Student: The target is a DUF4369 domain-containing protein from Flavobacteriaceae.

Target sequence: MLLFFNQVTSQDKEAEIFFKDGTSLHGFGMIYKNNKIKFKLFLDDEPDIWTHLMVKGIVFYDYNHGGMYEYVVLKPGGSPQLLEVLSEGEVTLYANVLSINYYEHVDLDINVNDHGFNTFPVSIKKKKYTTVDLYVKRESEKYPTVLNGRFRNTSQKYFSDCKEVLEKLQTGEFRKTNANELVDYYNDFCF

Starting minibinder: MTEEELKDLFEYLKEKAKSFNSREARKYEEELRKAVREYRKSGGKISKDFEEAIRELFRAFKRKI

Tutor: All structures and binding effects here are predicted rather than measured, and may be mistaken.

Student: What is the expected binding outcome of the first round, Ile46→Trp/Arg55→Asn?

Tutor: Probably diminished binding, so the starting design remains our template. Both new side chains still rest against target Phe189. But Asn55 lacks arginine's salt bridges to target Glu173 and Glu181 and its packing against Tyr185, and the binder shifts. Losing that charge and reach may explain the drop, though the bulky tryptophan could contribute.

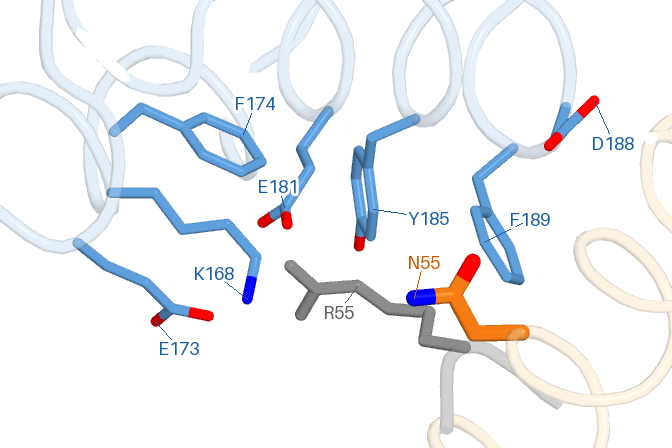
Arg55→Asn, with the old side chain gray, the new one orange, and target residues including Glu173, Glu181 and Tyr185 blue. The close-ups each come from a single predicted structure, whose polar contacts are dashed; the description keeps to bonds found in a majority of the models.

Student: Arg26→Trp/Glu51→Ile would impair recognition of the target. True?

Tutor: Not true; predicted recognition improves, and this becomes the template. Ile51 gives up glutamate's hydrogen bond to target Tyr185 but still lies against that ring and Phe189, where a nonpolar side chain plausibly fits better. Binder Arg26 only grazed the target and Trp26 makes no lasting contact, although the pair shares the credit.

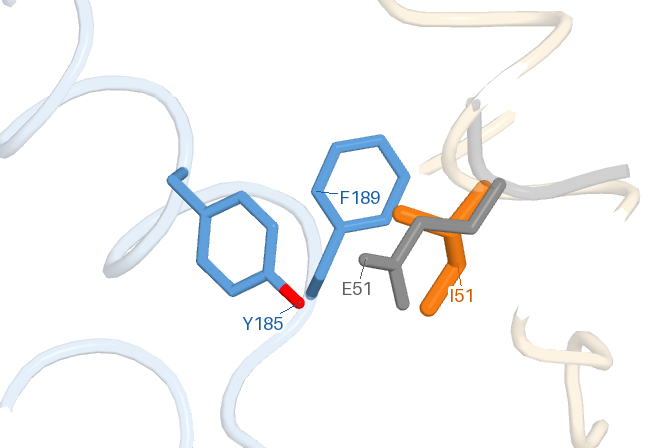
Glu51→Ile beside target Tyr185 and Phe189.

Student: Evaluate Val36→Ala/Ile51→Leu: better binder, worse binder, or equivalent?

Tutor: A far worse binder, by prediction, with no reliable placement on the target. In the template, Val36 touches target Asp188 and Phe189, while Ile51 covers target Tyr185 and Phe189. Shrinking one and rebranching the other may loosen the fit around Phe189.

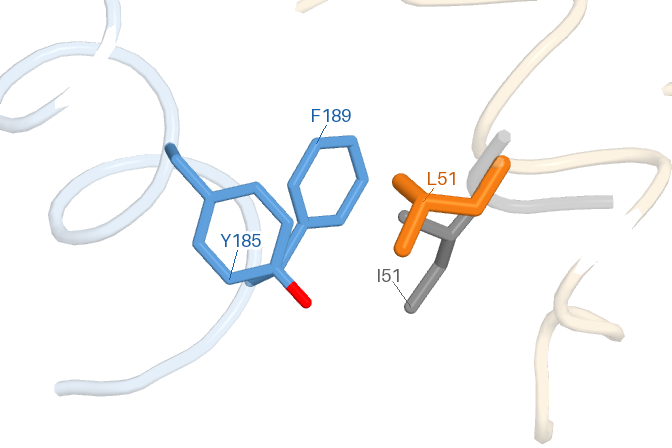
Ile51→Leu beside target Tyr185 and Phe189.

Student: Does Arg37→Phe/Ile54→Met make this binder stickier?

Tutor: No, it is predicted to be much less sticky, and no convincing complex forms. Arg37 supplied a salt bridge to target Asp188 and a hydrogen bond to the Glu88 backbone, and a phenyl ring can do neither. Flexible methionine might also replace Ile54 poorly against target Phe189.

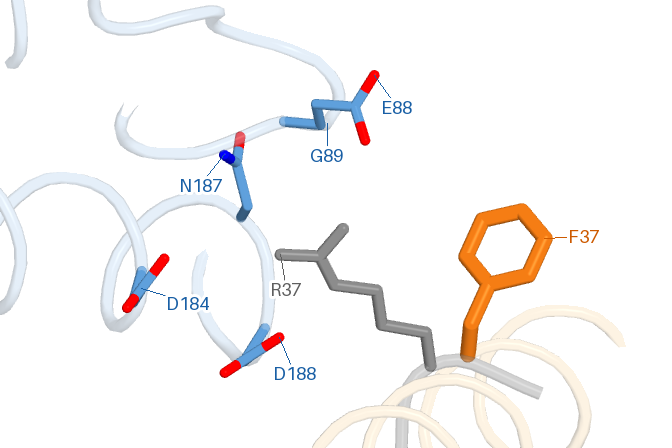
Arg37→Phe near target Glu88, Asn187 and Asp188.

Student: Does Val36→Leu/Arg55→Thr leave binding unchanged?

Tutor: No, computed binding goes down sharply. Leu36 keeps valine's partners, target Asp188 and Phe189. Short Thr55, however, loses the salt bridges to target Glu173 and Glu181 and the packing against Phe174, Tyr185 and Phe189, making it the likelier cause.

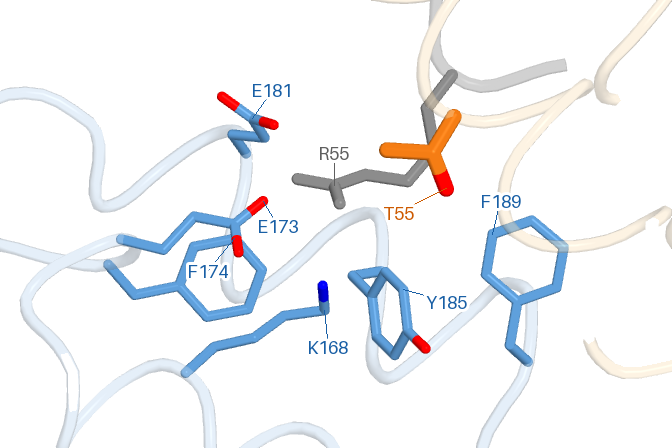
Arg55→Thr near target Glu173, Glu181, Tyr185 and Phe189.

Student: What outcome is expected from Trp26→Tyr/Arg40→Glu?

Tutor: Probably greatly diminished binding, with no trustworthy pose. Trp26 had no stable partner, whereas Arg40 bonded to the backbone of target Asn187 and leaned on Phe191. Glutamate cannot donate that hydrogen bond, and this acidic stretch of the target may repel it.

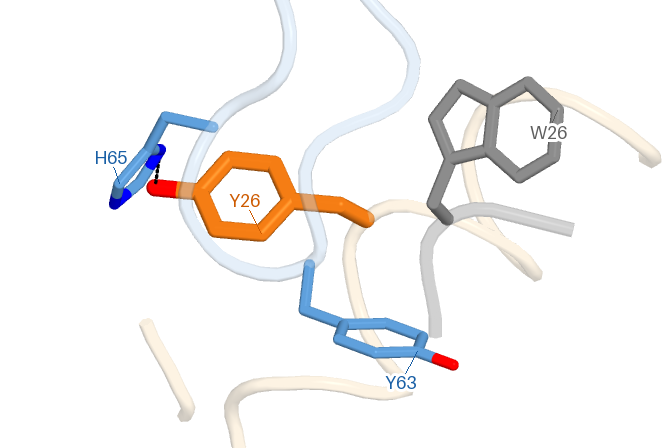
Trp26→Tyr with target Tyr63 and His65.

Student: Arg33→Lys/Arg40→Gln would impair recognition. True?

Tutor: True, modelled recognition is severely impaired, and the binder's position becomes uncertain. Arg33 bridged target Asp184 and Asp188. Lysine keeps the charge but may span the two less well than arginine's broad tip. Shorter, neutral Gln40 may also miss target Asn187 and Phe191.

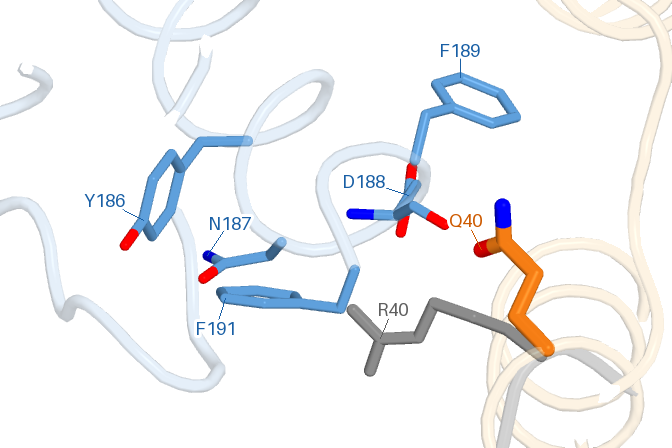
Arg40→Gln overlaid on the template's pose, near target Asn187 and Phe191.

Student: Is Arg33→Met/Ile51→Lys better, worse, or equivalent?

Tutor: A much worse binder is predicted, without a dependable docking position. Methionine cannot form Arg33's salt bridges to target Asp184 and Asp188, and lysine puts a charge where Ile51 met target Tyr185 and Phe189. Either could be costly.

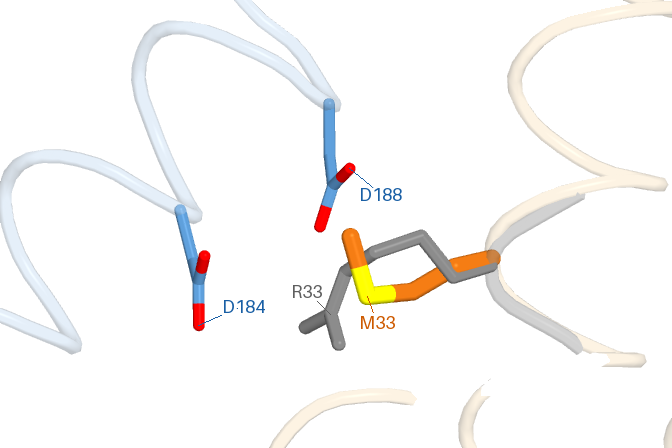
Arg33→Met overlaid on the template's pose, near target Asp184 and Asp188.

Student: Does Arg55→Gln/Phe58→Met make it stickier?

Tutor: No, far less sticky in the prediction. Gln55 still lies against target Tyr185 and Phe189 but loses the salt bridges to Glu173 and Glu181. Binder position 58 only brushes target Asp188 either way. This suggests that packing at 55 is insufficient without the charge.

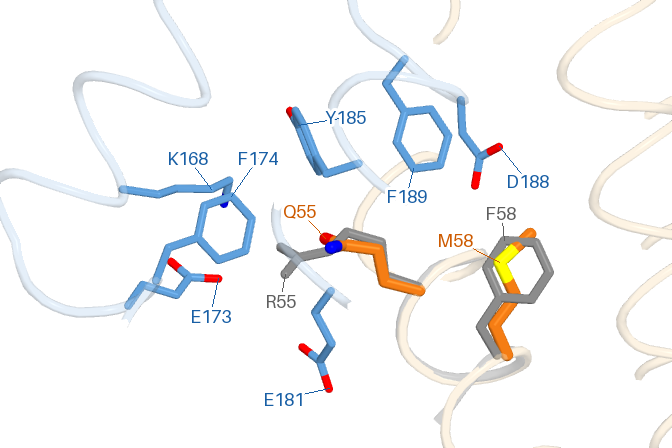
Arg55→Gln/Phe58→Met near target Glu173, Glu181, Tyr185 and Asp188.

Student: Does Arg40→Lys/Lys62→Ile leave binding unchanged?

Tutor: No, predicted binding falls steeply, and no clear pose emerges. Lysine may not reproduce Arg40's hold on target Asn187 and Phe191. Binder Lys62 only skimmed target Asn180 and Asp184, but its positive charge could still matter near that acidic surface.

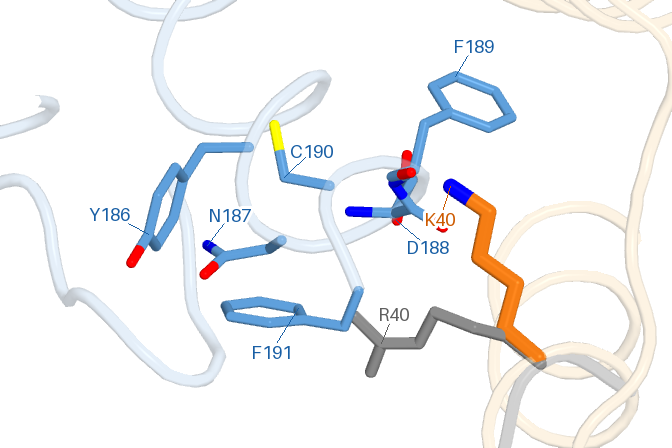
Arg40→Lys overlaid on the template's pose, near target Asn187 and Phe191.

Student: What should we expect from Arg23→Glu/Arg37→Glu?

Tutor: Probably much weaker binding, with no credible arrangement of the complex. Arg23 hardly reached target Tyr61, but Arg37 paired with target Asp188 and bonded to the Glu88 backbone. Reversing its charge likely turns attraction into repulsion.

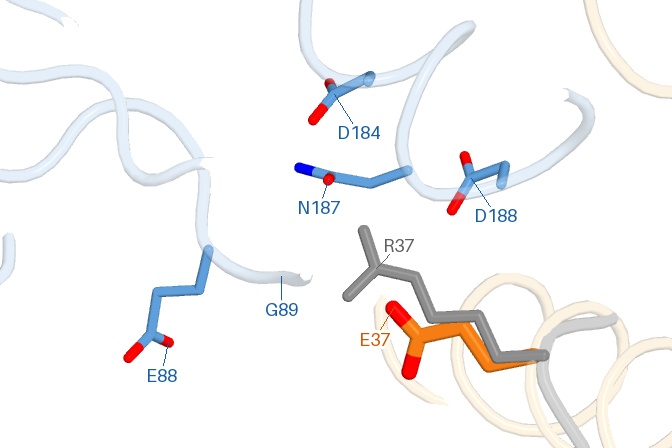
Arg37→Glu overlaid on the template's pose, near target Glu88 and Asp188.

Student: Lys64→Arg/Ile65→Arg would impair recognition. True?

Tutor: Not true; recognition is predicted to improve, and both mutations join the template. Neither position had a steady contact before, and the arginines merely graze target Asp62, Tyr63 and Gly66. But the pose shifts: binder Arg23 gains a salt bridge to target Glu14 and a hydrogen bond to His26, while binder Trp26 settles against target Val59. This second patch may explain the gain, though the contacts don't show how the mutations bring it about.

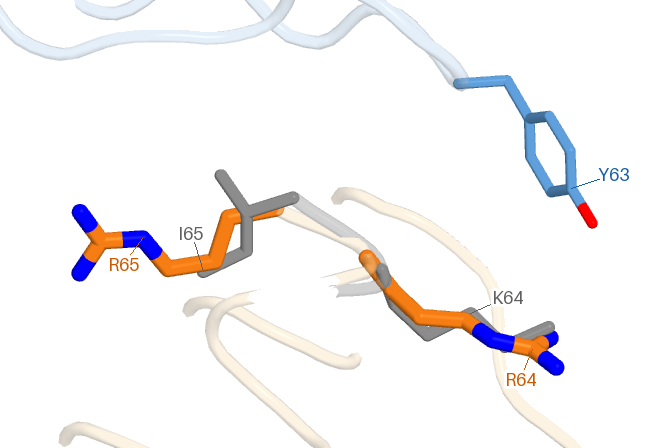
Lys64→Arg/Ile65→Arg near target Tyr63, with the previous binder overlaid on the new pose.

Student: Evaluate Arg55→Leu/Arg59→Asn: better, worse, or equivalent?

Tutor: Far worse, as modelled. Leu55 keeps the packing against target Tyr185 and Phe189, but Arg55's salt bridges to target Glu173 and Glu181 disappear, as does Arg59's to Glu181. The binder moves and loses its new contacts with target Glu14, His26 and Val59. Positive charge again seems important here.

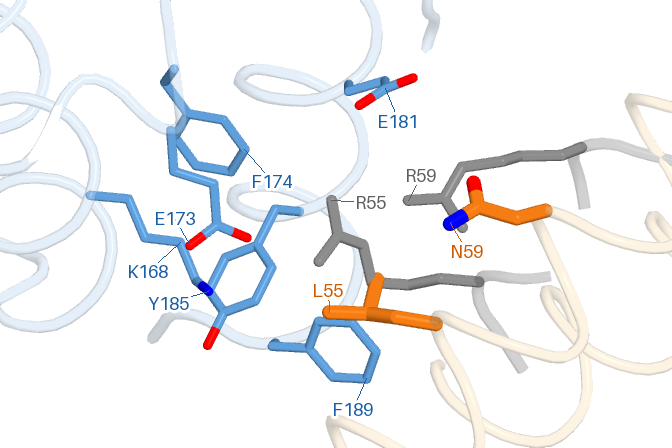
Arg55→Leu/Arg59→Asn near target Glu173, Glu181 and Tyr185.

Student: Does Arg40→Lys/Phe58→Lys make it stickier?

Tutor: No, about equally sticky by prediction, so the template stays. Lys40 still touches target Phe189 but drops arginine's backbone hydrogen bonds. Lys58 trades phenylalanine's packing against target Asp188 for a salt bridge, while binder Arg33 turns from the target's aspartates to its Glu88. Gains and losses may cancel.

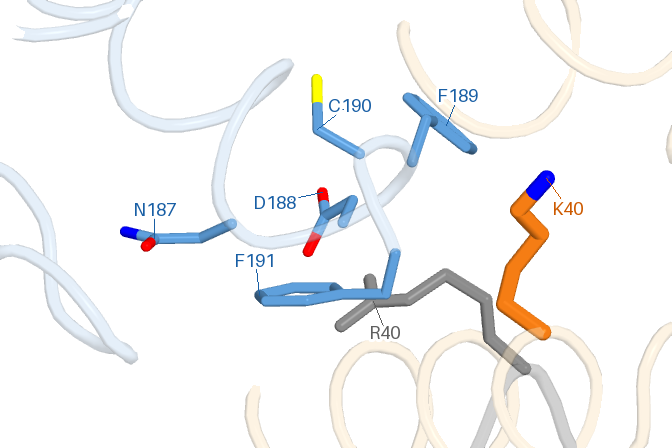
Arg40→Lys near target Asn187, Phe189 and Phe191.

Student: Does Arg23→Lys/Arg33→Gln leave binding unchanged?

Tutor: No, expected binding goes down a long way, and the pose changes. Lys23 scarcely reaches target His26, losing arginine's hydrogen bond there and its contacts with Glu14 and Tyr61. Gln33 offers a hydrogen bond to target Asp188 in place of salt bridges to Asp184 and Asp188. Both patches suffer, so neither mutation can be singled out.

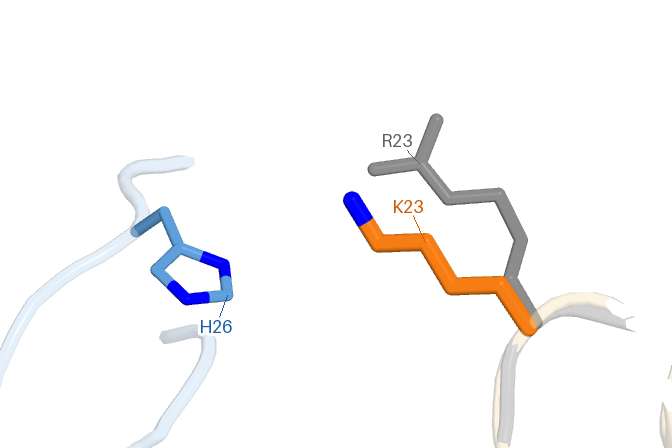
Arg23→Lys near target His26, with the previous binder overlaid on the new pose.

Student: What is the expected outcome of Ala17→Val/Glu30→Lys?

Tutor: Probably improved binding, and this becomes the template. Neither position holds the target before or after. Elsewhere, binder Ser22 gains a hydrogen bond to the backbone of target Asp62, while binder Arg40 loses those to target Asn187 and Asp188. The contacts don't clearly explain the gain; a more positive binder may simply suit this acidic site.

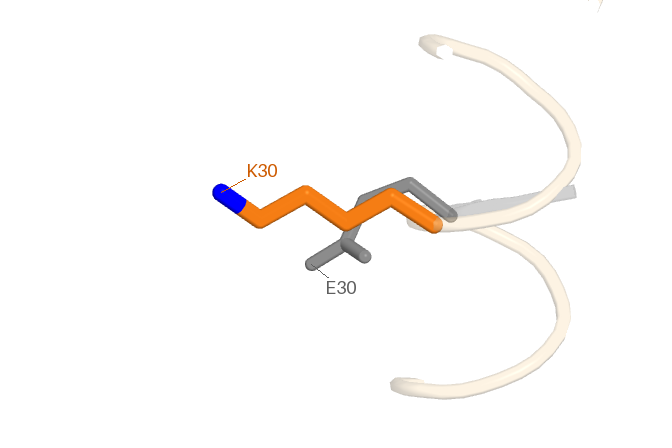
Glu30→Lys, with no target residue near enough to draw.

Student: Arg40→Lys/Arg64→Gln would impair recognition. True?

Tutor: Not true; predicted recognition stays about steady, and the template is kept. Lys40 retains the packing and backbone hydrogen bond at target Phe189 while letting go of Phe191. Binder position 64 just brushes target Tyr63 either way. Lysine at 40 thus looks tolerable here, so the earlier collapse may reflect Lys62→Ile or the older template.

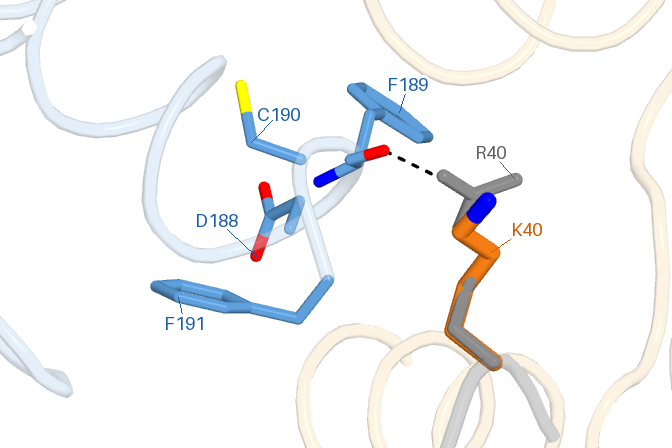
Arg40→Lys near target Phe189 and Phe191.

Student: Is Arg37→Tyr/Arg65→Met better, worse, or equivalent?

Tutor: A worse binder, according to the prediction. Tyr37 finds no steady partner, whereas arginine paired with target Asp188 and bonded to the backbones of Glu88 and Asn187. Binder position 65 only skims the target loop around Tyr63 in both designs, so the loss at 37 is the likelier cause.

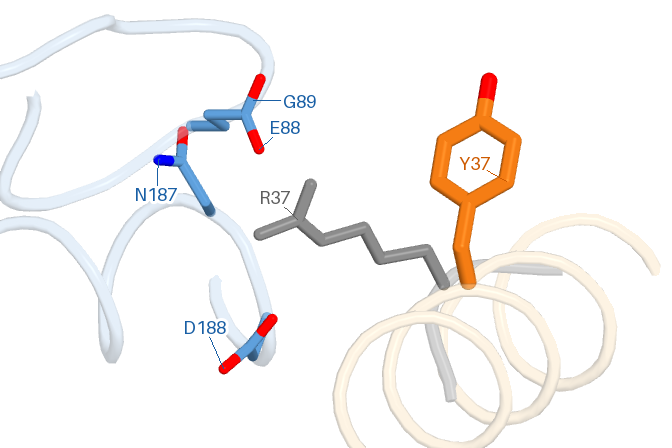
Arg37→Tyr near target Glu88, Asn187 and Asp188.

Student: Which design comes out best overall?

Tutor: The one carrying Arg26→Trp/Glu51→Ile, Lys64→Arg/Ile65→Arg and Ala17→Val/Glu30→Lys. It is predicted to bind far better than the start, with a confidently modelled interface.

Final sequence: MTEEELKDLFEYLKEKVKSFNSREAWKYEKELRKAVREYRKSGGKISKDFIEAIRELFRAFKRRR

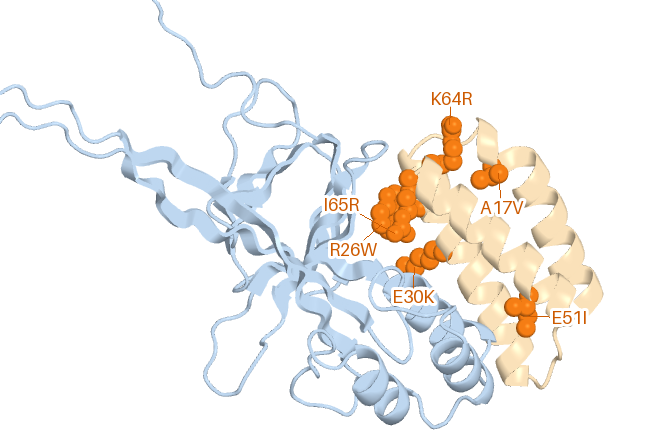
The final complex, with the target pale blue, the binder pale orange, and side chains that differ from the start as orange spheres.

Student: So what does this target want from a binder?

Tutor: The predictions favor a nonpolar center ringed by positive charge, though paired mutations leave individual roles inferred. Binder Val36, Ile46, Ile51 and Ile54 gather around target Phe189. Binder Arg33, Arg37 and Lys62 meet the target's Asp184 and Asp188 patch, while binder Arg55 and Arg59 serve its Glu173 and Glu181 patch. Binder position 40 reaches the target's tail with arginine, or with lysine in the later templates.

At the second site, they favor binder Arg23 against target Glu14 and His26, Ser22 by the backbone of target Asp62, and the large Trp26 ring over target Val59, Tyr61, Gly67 and Met68. They argue against neutral or acidic replacements for binder arginines 33, 37, 40 and 55, and against reshaping the branched side chains around target Phe189.